# A nanobody against the ribonuclease P protein of Desulfosarcina ovata

The binder covers a helical surface of the ribonuclease P protein component from Desulfosarcina ovata. Leucine, isoleucine, methionine and tyrosine side chains lie there among asparagines, serines and basic residues.

Target sequence: MKEYSFKKHERLKKSKEYNALSKHGKRYHEADFIIIYKKNNELNNRLGITVSKKVGNAVKRNRIKRIIREYFRNNKILLPLKLDINIIAKKTARSIDSIEIGKQISRCLMSIGNSNNRKQ

Starting nanobody: QVQLQESGGGLVQAGGSLRLSCAASGTTSSDSFMGWYRQAPGKQREWVAGIISPSDTGYADFVKGRFTISRDNAKNTVFLQMNSLKPEDTAVYYCNRISLVPGEPGGPWGKGTQVTVSS

Predicted complex (target, then binder):
Amino acid sequence: MKEYSFKKHERLKKSKEYNALSKHGKRYHEADFIIIYKKNNELNNRLGITVSKKVGNAVKRNRIKRIIREYFRNNKILLPLKLDINIIAKKTARSIDSIEIGKQISRCLMSIGNSNNRKQ
Amino acid sequence: QVQLQESGGGLVQAGGSLRLSCAASGTTSSDSFMGWYRQAPGKQREWVAGIISPSDTGYADFVKGRFTISRDNAKNTVFLQMNSLKPEDTAVYYCNRISLVPGEPGGPWGKGTQVTVSS
Repeated sequence: MKEYSFKKHERLKKSKEYNALSKHGKRYHEADFIIIYKKNNELNNRLGITVSKKVGNAVKRNRIKRIIREYFRNNKILLPLKLDINIIAKKTARSIDSIEIGKQISRCLMSIGNSNNRKQ
Repeated sequence: QVQLQESGGGLVQAGGSLRLSCAASGTTSSDSFMGWYRQAPGKQREWVAGIISPSDTGYADFVKGRFTISRDNAKNTVFLQMNSLKPEDTAVYYCNRISLVPGEPGGPWGKGTQVTVSS
């Protein structure tokens, strides 16, 4: 029943990984998030979530991270691509509800599926 | 408990058309993300198309322009209109639901519906 945690290999963890993604990844913009992604050589997708202090206090930032993690955890089987993904919350993300977060992430997932072949 | 039922597959000649349906029992809110996937023998399941609303749709590059995803929320049904079918479209097609409400996990995979495109 408690299946909501990420496995360690499904997370972006090292600064080097975040930096490489930022320098070489493709960018997708939503109203309240920027999503950066790149193919990886691993066996699975790896997710990072970046919420700077400008978005809010620790409670607000952790709420945004938890909503996004919960969404990906519950839907990871629908992401068969081997991607490194960093979801960056814009300052405006502090005021949106969980349904709107899910909608923006869902549009991102659809855009990622399309763009795997678009930027060949 | 949410159950997904795929239907509408069959045997069709190349260039032909099929319309797939994905009916959900239980509940599917208008905030749910719905998607179509396919799996050919010996290959991994791959995303085909997705829909949140009539204006929020997406398609994999290999099927874009030939397929159209649509939704009838009154009937809790998502459709995939497949035109100009090619033999490489031969696969079992699955739908799946993604809830946009936190705490509701995505649905399990159904049995799928077989699409066979003969040359």

All structures and binding effects here are computed, not measured, and may be mistaken. Numbering is sequential along each chain and follows no antibody scheme. Every mutation is in the binder, and each variant is compared with the parent sequence, the best design so far.

## L100->T, G103->Q, E104->S

In CDR3, L100 rests against target G102 and K103, G103 makes a backbone hydrogen bond to target E70, and E104 grazes target N74. The predicted outcome for binding is a decline. No reliable pose emerges, but threonine may be too small and polar to replace leucine. The parent sequence stays.

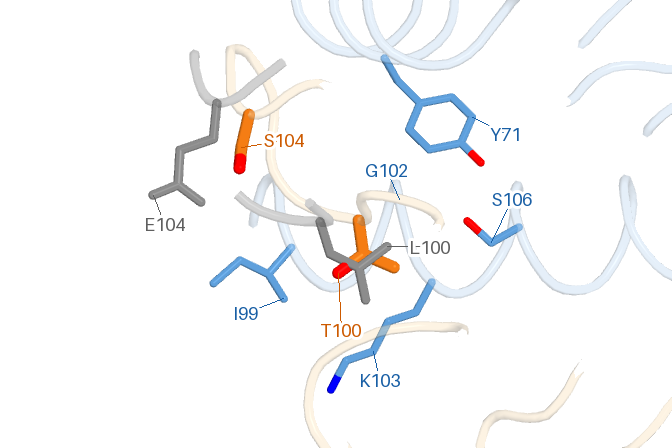
L100->T and E104->S with target Y71, I99, G102, K103 and S106; old side chains are gray, new ones orange and target residues blue. The close-ups each come from a single predicted structure, whose polar contacts are dashed; the discussion ignores those that don't recur across predictions.

## I51->R, S99->T

I51 in CDR2 brushes target M110, and S99 in CDR3 brushes target Y71 and N75. These mutations are predicted to weaken binding greatly and are dropped. The variant cannot be placed with confidence, and such faint original contacts do not explain the loss.

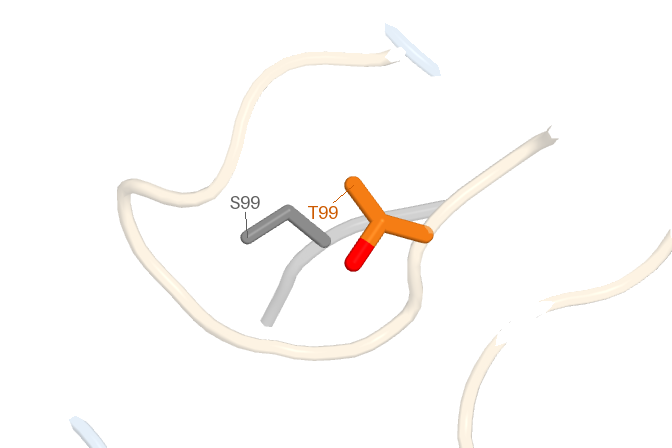
S99->T, with no target residue near enough to draw.

## D31->W, I98->D

D31 in CDR1 touches target I99 and forms a salt bridge with target K103, while I98 in CDR3 nestles against target Y71, N75 and L78. Given this pair, expected binding is much diminished, and the parent sequence stands. The pose is uncertain, though burying a carboxylate against tyrosine and leucine is plausibly costly.

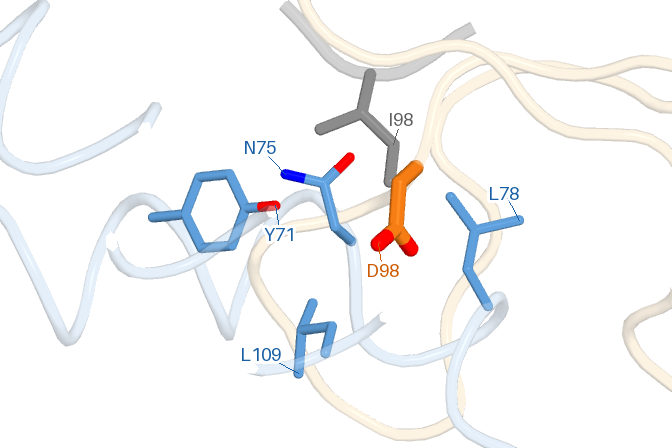
I98->D laid onto the parent's pose, with target Y71, N75, L78 and L109.

## I52->Y, L100->K

I52 in CDR2 lies against target S106, R107 and M110, and L100 against target G102 and K103. The computed result is a decline in binding, with no dependable pose, so neither is kept. Lysine may be repelled by target K103, and tyrosine may crowd the helix.

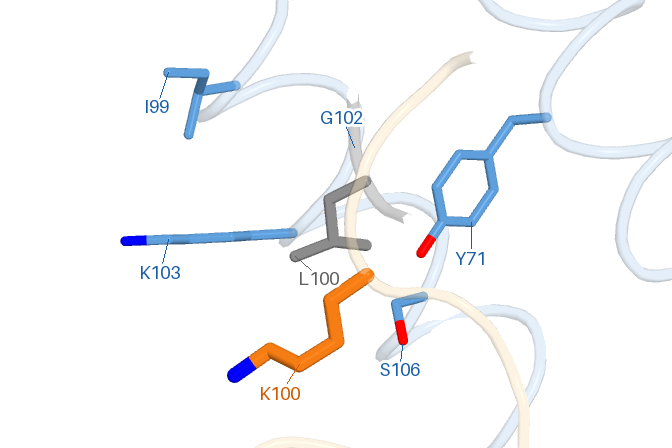
L100->K with target Y71, I99, G102, K103 and S106.

## S99->L, E104->G

S99 only skims target Y71 and N75, and E104 target N74. The pair sharply weakens predicted binding and is discarded. With no trustworthy pose, one can only suggest that extra bulk at 99 or flexibility at 104 alters the shape of CDR3.

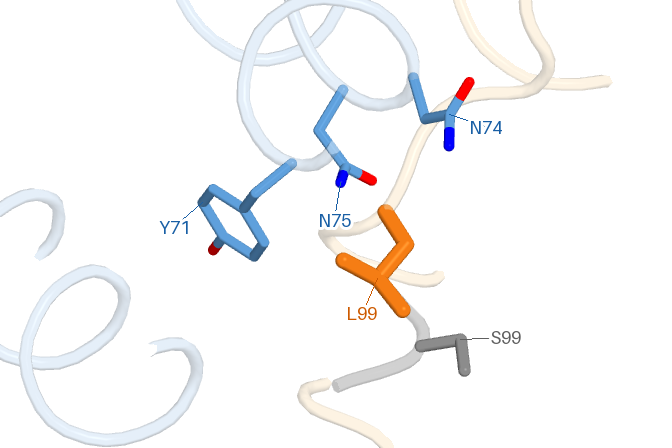
S99->L laid onto the parent's pose, with target Y71, N74 and N75.

## S99->F, G106->S

S99 sits at the edge of target Y71 and N75, and G106 shares a backbone-to-backbone hydrogen bond with target N74. Binding is expected to be far poorer, so the parent sequence remains. No clear pose results. Each larger residue tried at 99 has accompanied a large loss, hinting at limited room.

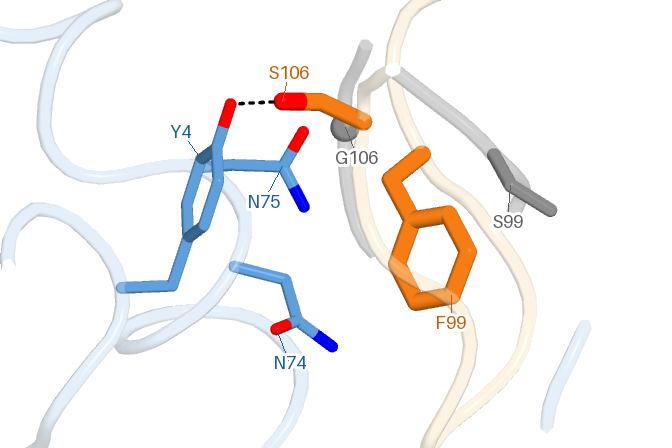
S99->F and G106->S with target Y4, N74 and N75.

## G50->W, D56->Y

In CDR2, G50 scarcely reaches target M110, while D56 leans on target R107 and forms a salt bridge with it. The predicted outcome is essentially no change, and the parent sequence is retained. W50 meets target L109 and M110, and Y56 lies against R107 without the charge pairing. I52 loses target S106, and P102 loses target S98. Added packing may roughly offset these losses.

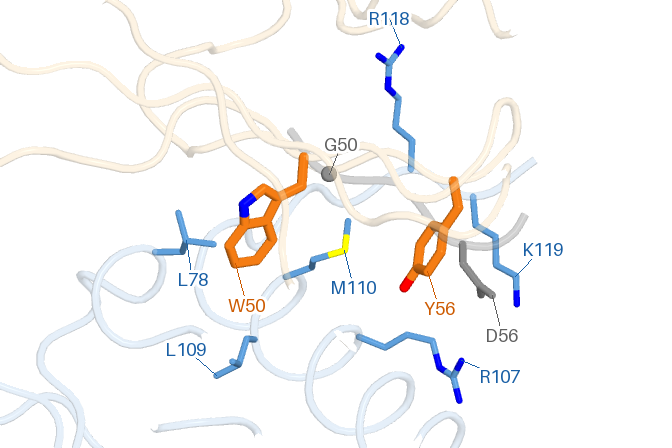
D56->Y and G50->W with target L78, R107, L109, M110, R118 and K119.

## D31->N, S99->E

D31 contacts target I99 and pairs with target K103, while S99 lightly touches target Y71 and N75. The mutations greatly weaken modelled binding and are set aside. The pose is unresolved, and either the lost charge at 31 or another enlargement at 99 could be responsible.

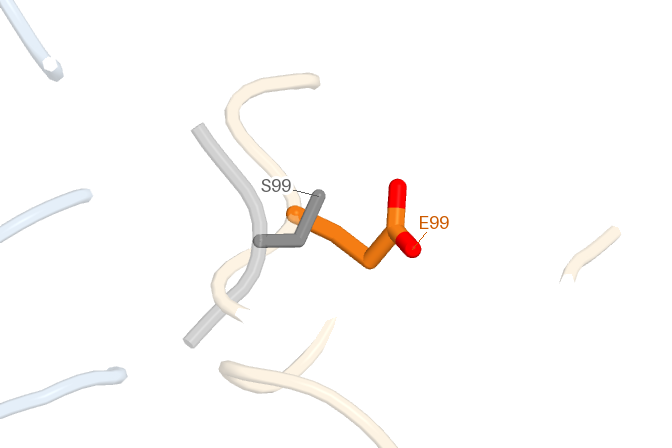
S99->E, with no target residue within drawing range.

## R97->W, G106->A, G107->T

In CDR3, R97 grazes target N75, G106 bonds to the backbone of target N74, and G107 has no lasting contact. Given these mutations, expected binding is improved, and this variant becomes the parent sequence.

Neither W97 nor T107 steadily touches the target, and A106 only brushes N74. D31 also loses its salt bridge, and F33 its contact with target S106. The contacts do not explain the gain.

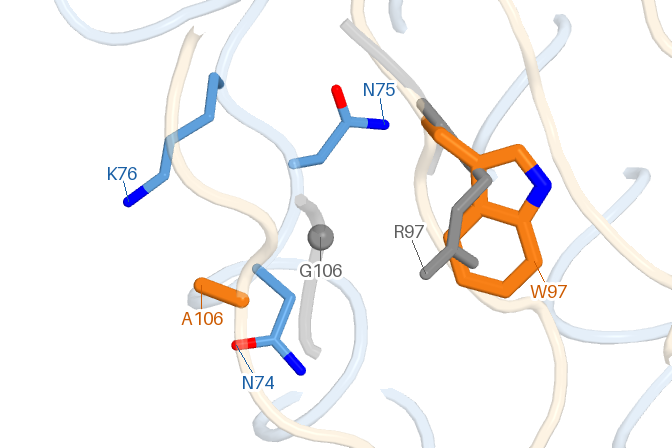
G106->A and R97->W with target N74, N75 and K76.

## F33->Y, M34->S

In CDR1, F33 rests on target M110, and M34 makes no steady contact. The predicted outcome is an improvement, and both mutations are carried forward.

Y33 reaches target S106 as well as M110, while S34 stays off the target. A106 settles against target N74, and P102 loses a contact with target I67. Tyrosine's ring and hydroxyl may suit a patch of methionine and serine, although S34 could contribute indirectly.

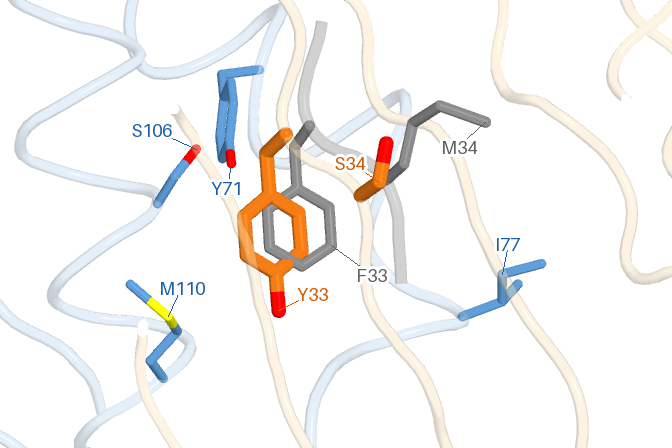
F33->Y and M34->S with target Y71, I77, S106 and M110.

## D31->E, G103->Y

D31 now lies against target I99, and G103 makes its backbone hydrogen bond to target E70. The pair leaves predicted binding about as it is and is not adopted. E31 keeps the I99 contact, and Y103 lies against target Y4 and E70, perhaps trading a hydrogen bond for packing of similar worth.

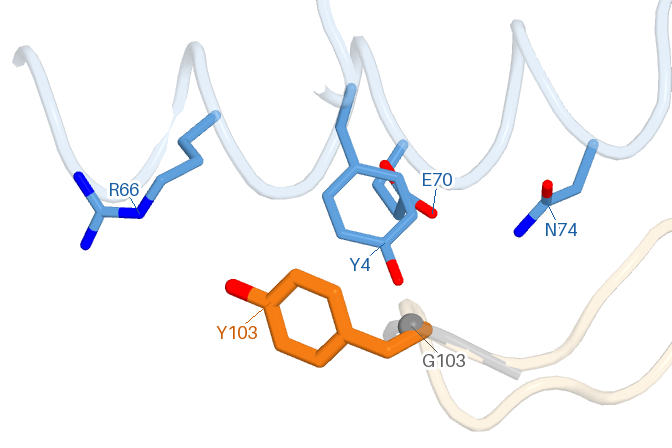
G103->Y with target Y4, R66, E70 and N74.

## I52->E, V101->F, E104->Y

I52 contacts target K103 and S106, V101 skims target I99, and E104 makes a backbone hydrogen bond to target N74. Expected binding is greatly diminished, so the parent sequence holds. No convincing pose is found. Despite the basic residues nearby, position 52 may need nonpolar packing more than charge.

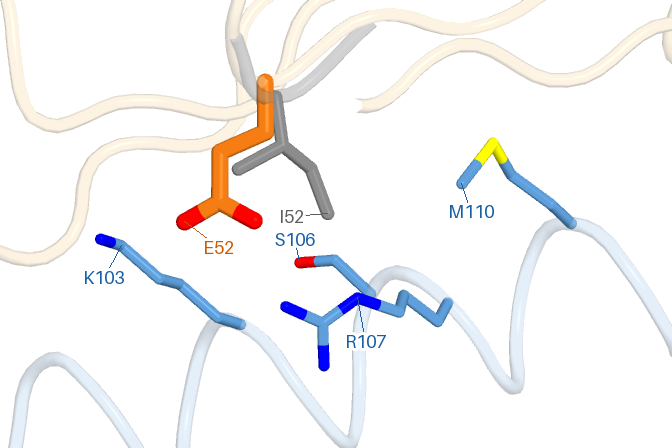
I52->E laid onto the parent's pose, with target K103, S106, R107 and M110.

## Y33->F, P102->G

Y33 covers target S106 and M110, and P102 in CDR3 sits against target S98. The computed outcome is a steep decline, and the variant is dropped.

F33 keeps both contacts, but G102 merely grazes target E70. I52 gains target M110, while framework D61 loses a hydrogen bond to target N114. Replacing rigid proline with glycine may loosen CDR3, though the missing hydroxyl could also matter.

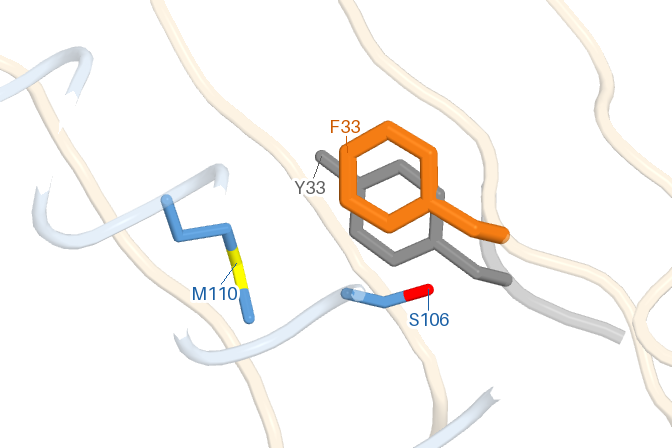
Y33->F with target S106 and M110.

## D56->E, A106->G

D56 forms its salt bridge with target R107, and A106 rests against target N74. These mutations strengthen predicted binding, and both enter the parent sequence.

E56 keeps the packing and salt bridge, and G106 restores the backbone hydrogen bond with N74. I52 adds target R107 and M110, and S53 gains a backbone hydrogen bond to target K103. The longer acid may let CDR2 seat better, while glycine may ease the close approach of two backbones.

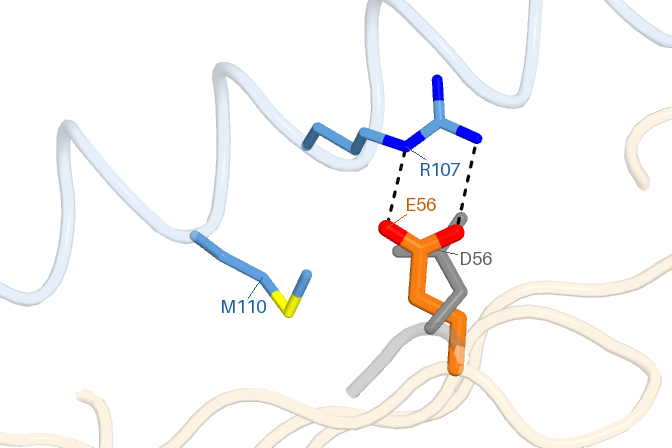
D56->E with target R107 and M110.

## I52->M, L100->I

I52 now spans target K103, S106, R107 and M110, and L100 covers target I99, G102 and K103. Binding is expected to be much weaker, and neither mutation is kept. There is no reliable pose. Since both replacements are hydrophobic, shape probably matters at one or both sites.

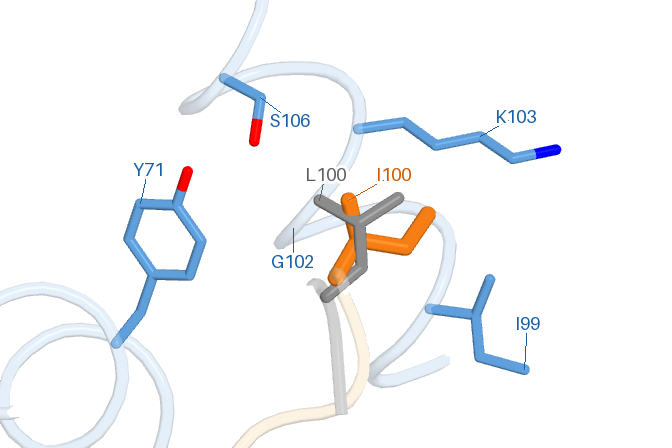
L100->I with target Y71, I99, G102, K103 and S106.

## E56->Y, N96->L, G106->E

E56 pairs with target R107, N96 in CDR3 touches target L78, and G106 bonds to target N74. The predicted outcome is a large decline, with no settled pose, and the parent sequence stays. Tyrosine at 56 was tolerated earlier alongside W50, so suspicion falls somewhat more on the CDR3 mutations.

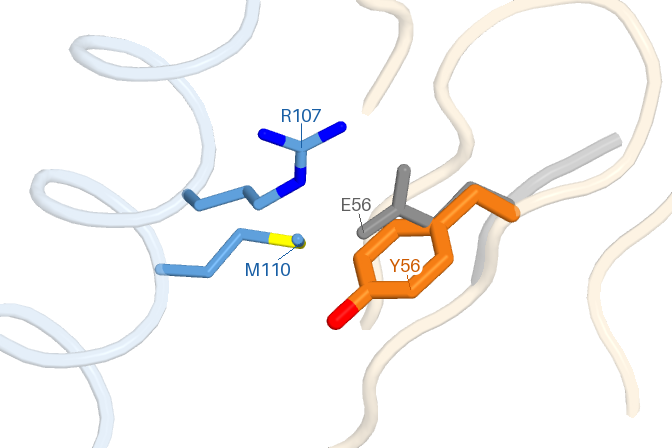
E56->Y laid onto the parent's pose, with target R107 and M110.

## Y33->G, G50->N, V101->I

Y33 lies on target S106 and M110, G50 brushes M110, and V101 brushes target I99. Together the mutations greatly weaken predicted binding and are rejected.

The binder shifts, and G33 has no steady contact. N50, I101, Y37 and P102 gain packing against target M110, I99, L78 and Y71, respectively. However, I52 leaves target K103, and W47 and D61 lose backbone hydrogen bonds to target N117 and N114. Removing the ring at 33 may take away an anchor that the new contacts cannot replace.

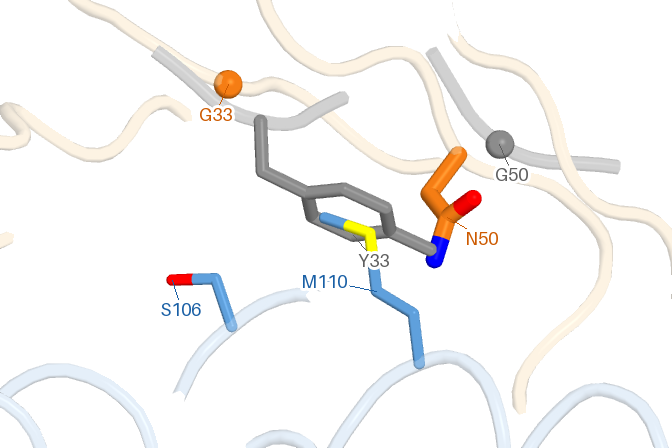
Y33->G and G50->N with target S106 and M110.

## The final design and what the target favors

The best design overall: QVQLQESGGGLVQAGGSLRLSCAASGTTSSDSYSGWYRQAPGKQREWVAGIISPSETGYADFVKGRFTISRDNAKNTVFLQMNSLKPEDTAVYYCNWISLVPGEPGTPWGKGTQVTVSS

It carries F33->Y, M34->S, D56->E, R97->W and G107->T, with glycine restored at 106. Its predicted binding is far better than that of the start, and its modelled interface is moderately confident.

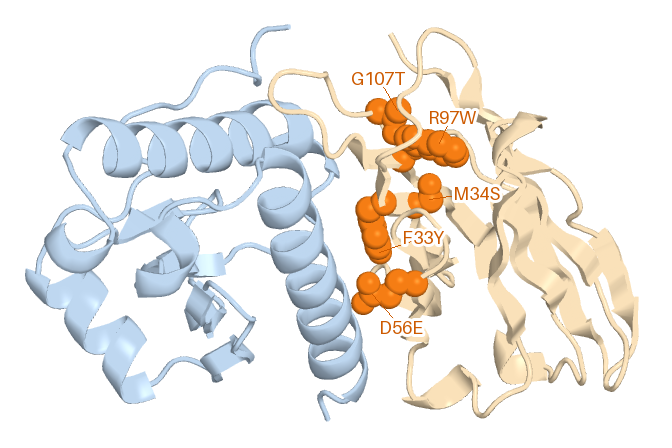
The final complex, with the target pale blue, the binder pale orange and side chains that differ from the start as orange spheres.

The predictions favor close packing along the target helix that runs through I99 and M110: an aromatic ring at binder position 33, preferably tyrosine, with isoleucine at 52 and leucine at 100. I98, N96 and W109 cover target L78, and W47 adds to the cover of target M110. Around this core, they favor glutamate at 56 facing target R107, proline at 102, and glycine at 106 for the backbone bond to target N74. Framework D61 supplies polar contacts to target N114 and R118.

The predictions disfavor enlarging S99, putting charge at 52, 98 or 100, and reducing 33 or 102 to glycine. Even conservative swaps at 52 and 100 fare poorly together. Because every variant combines mutations, each single-position preference remains an inference.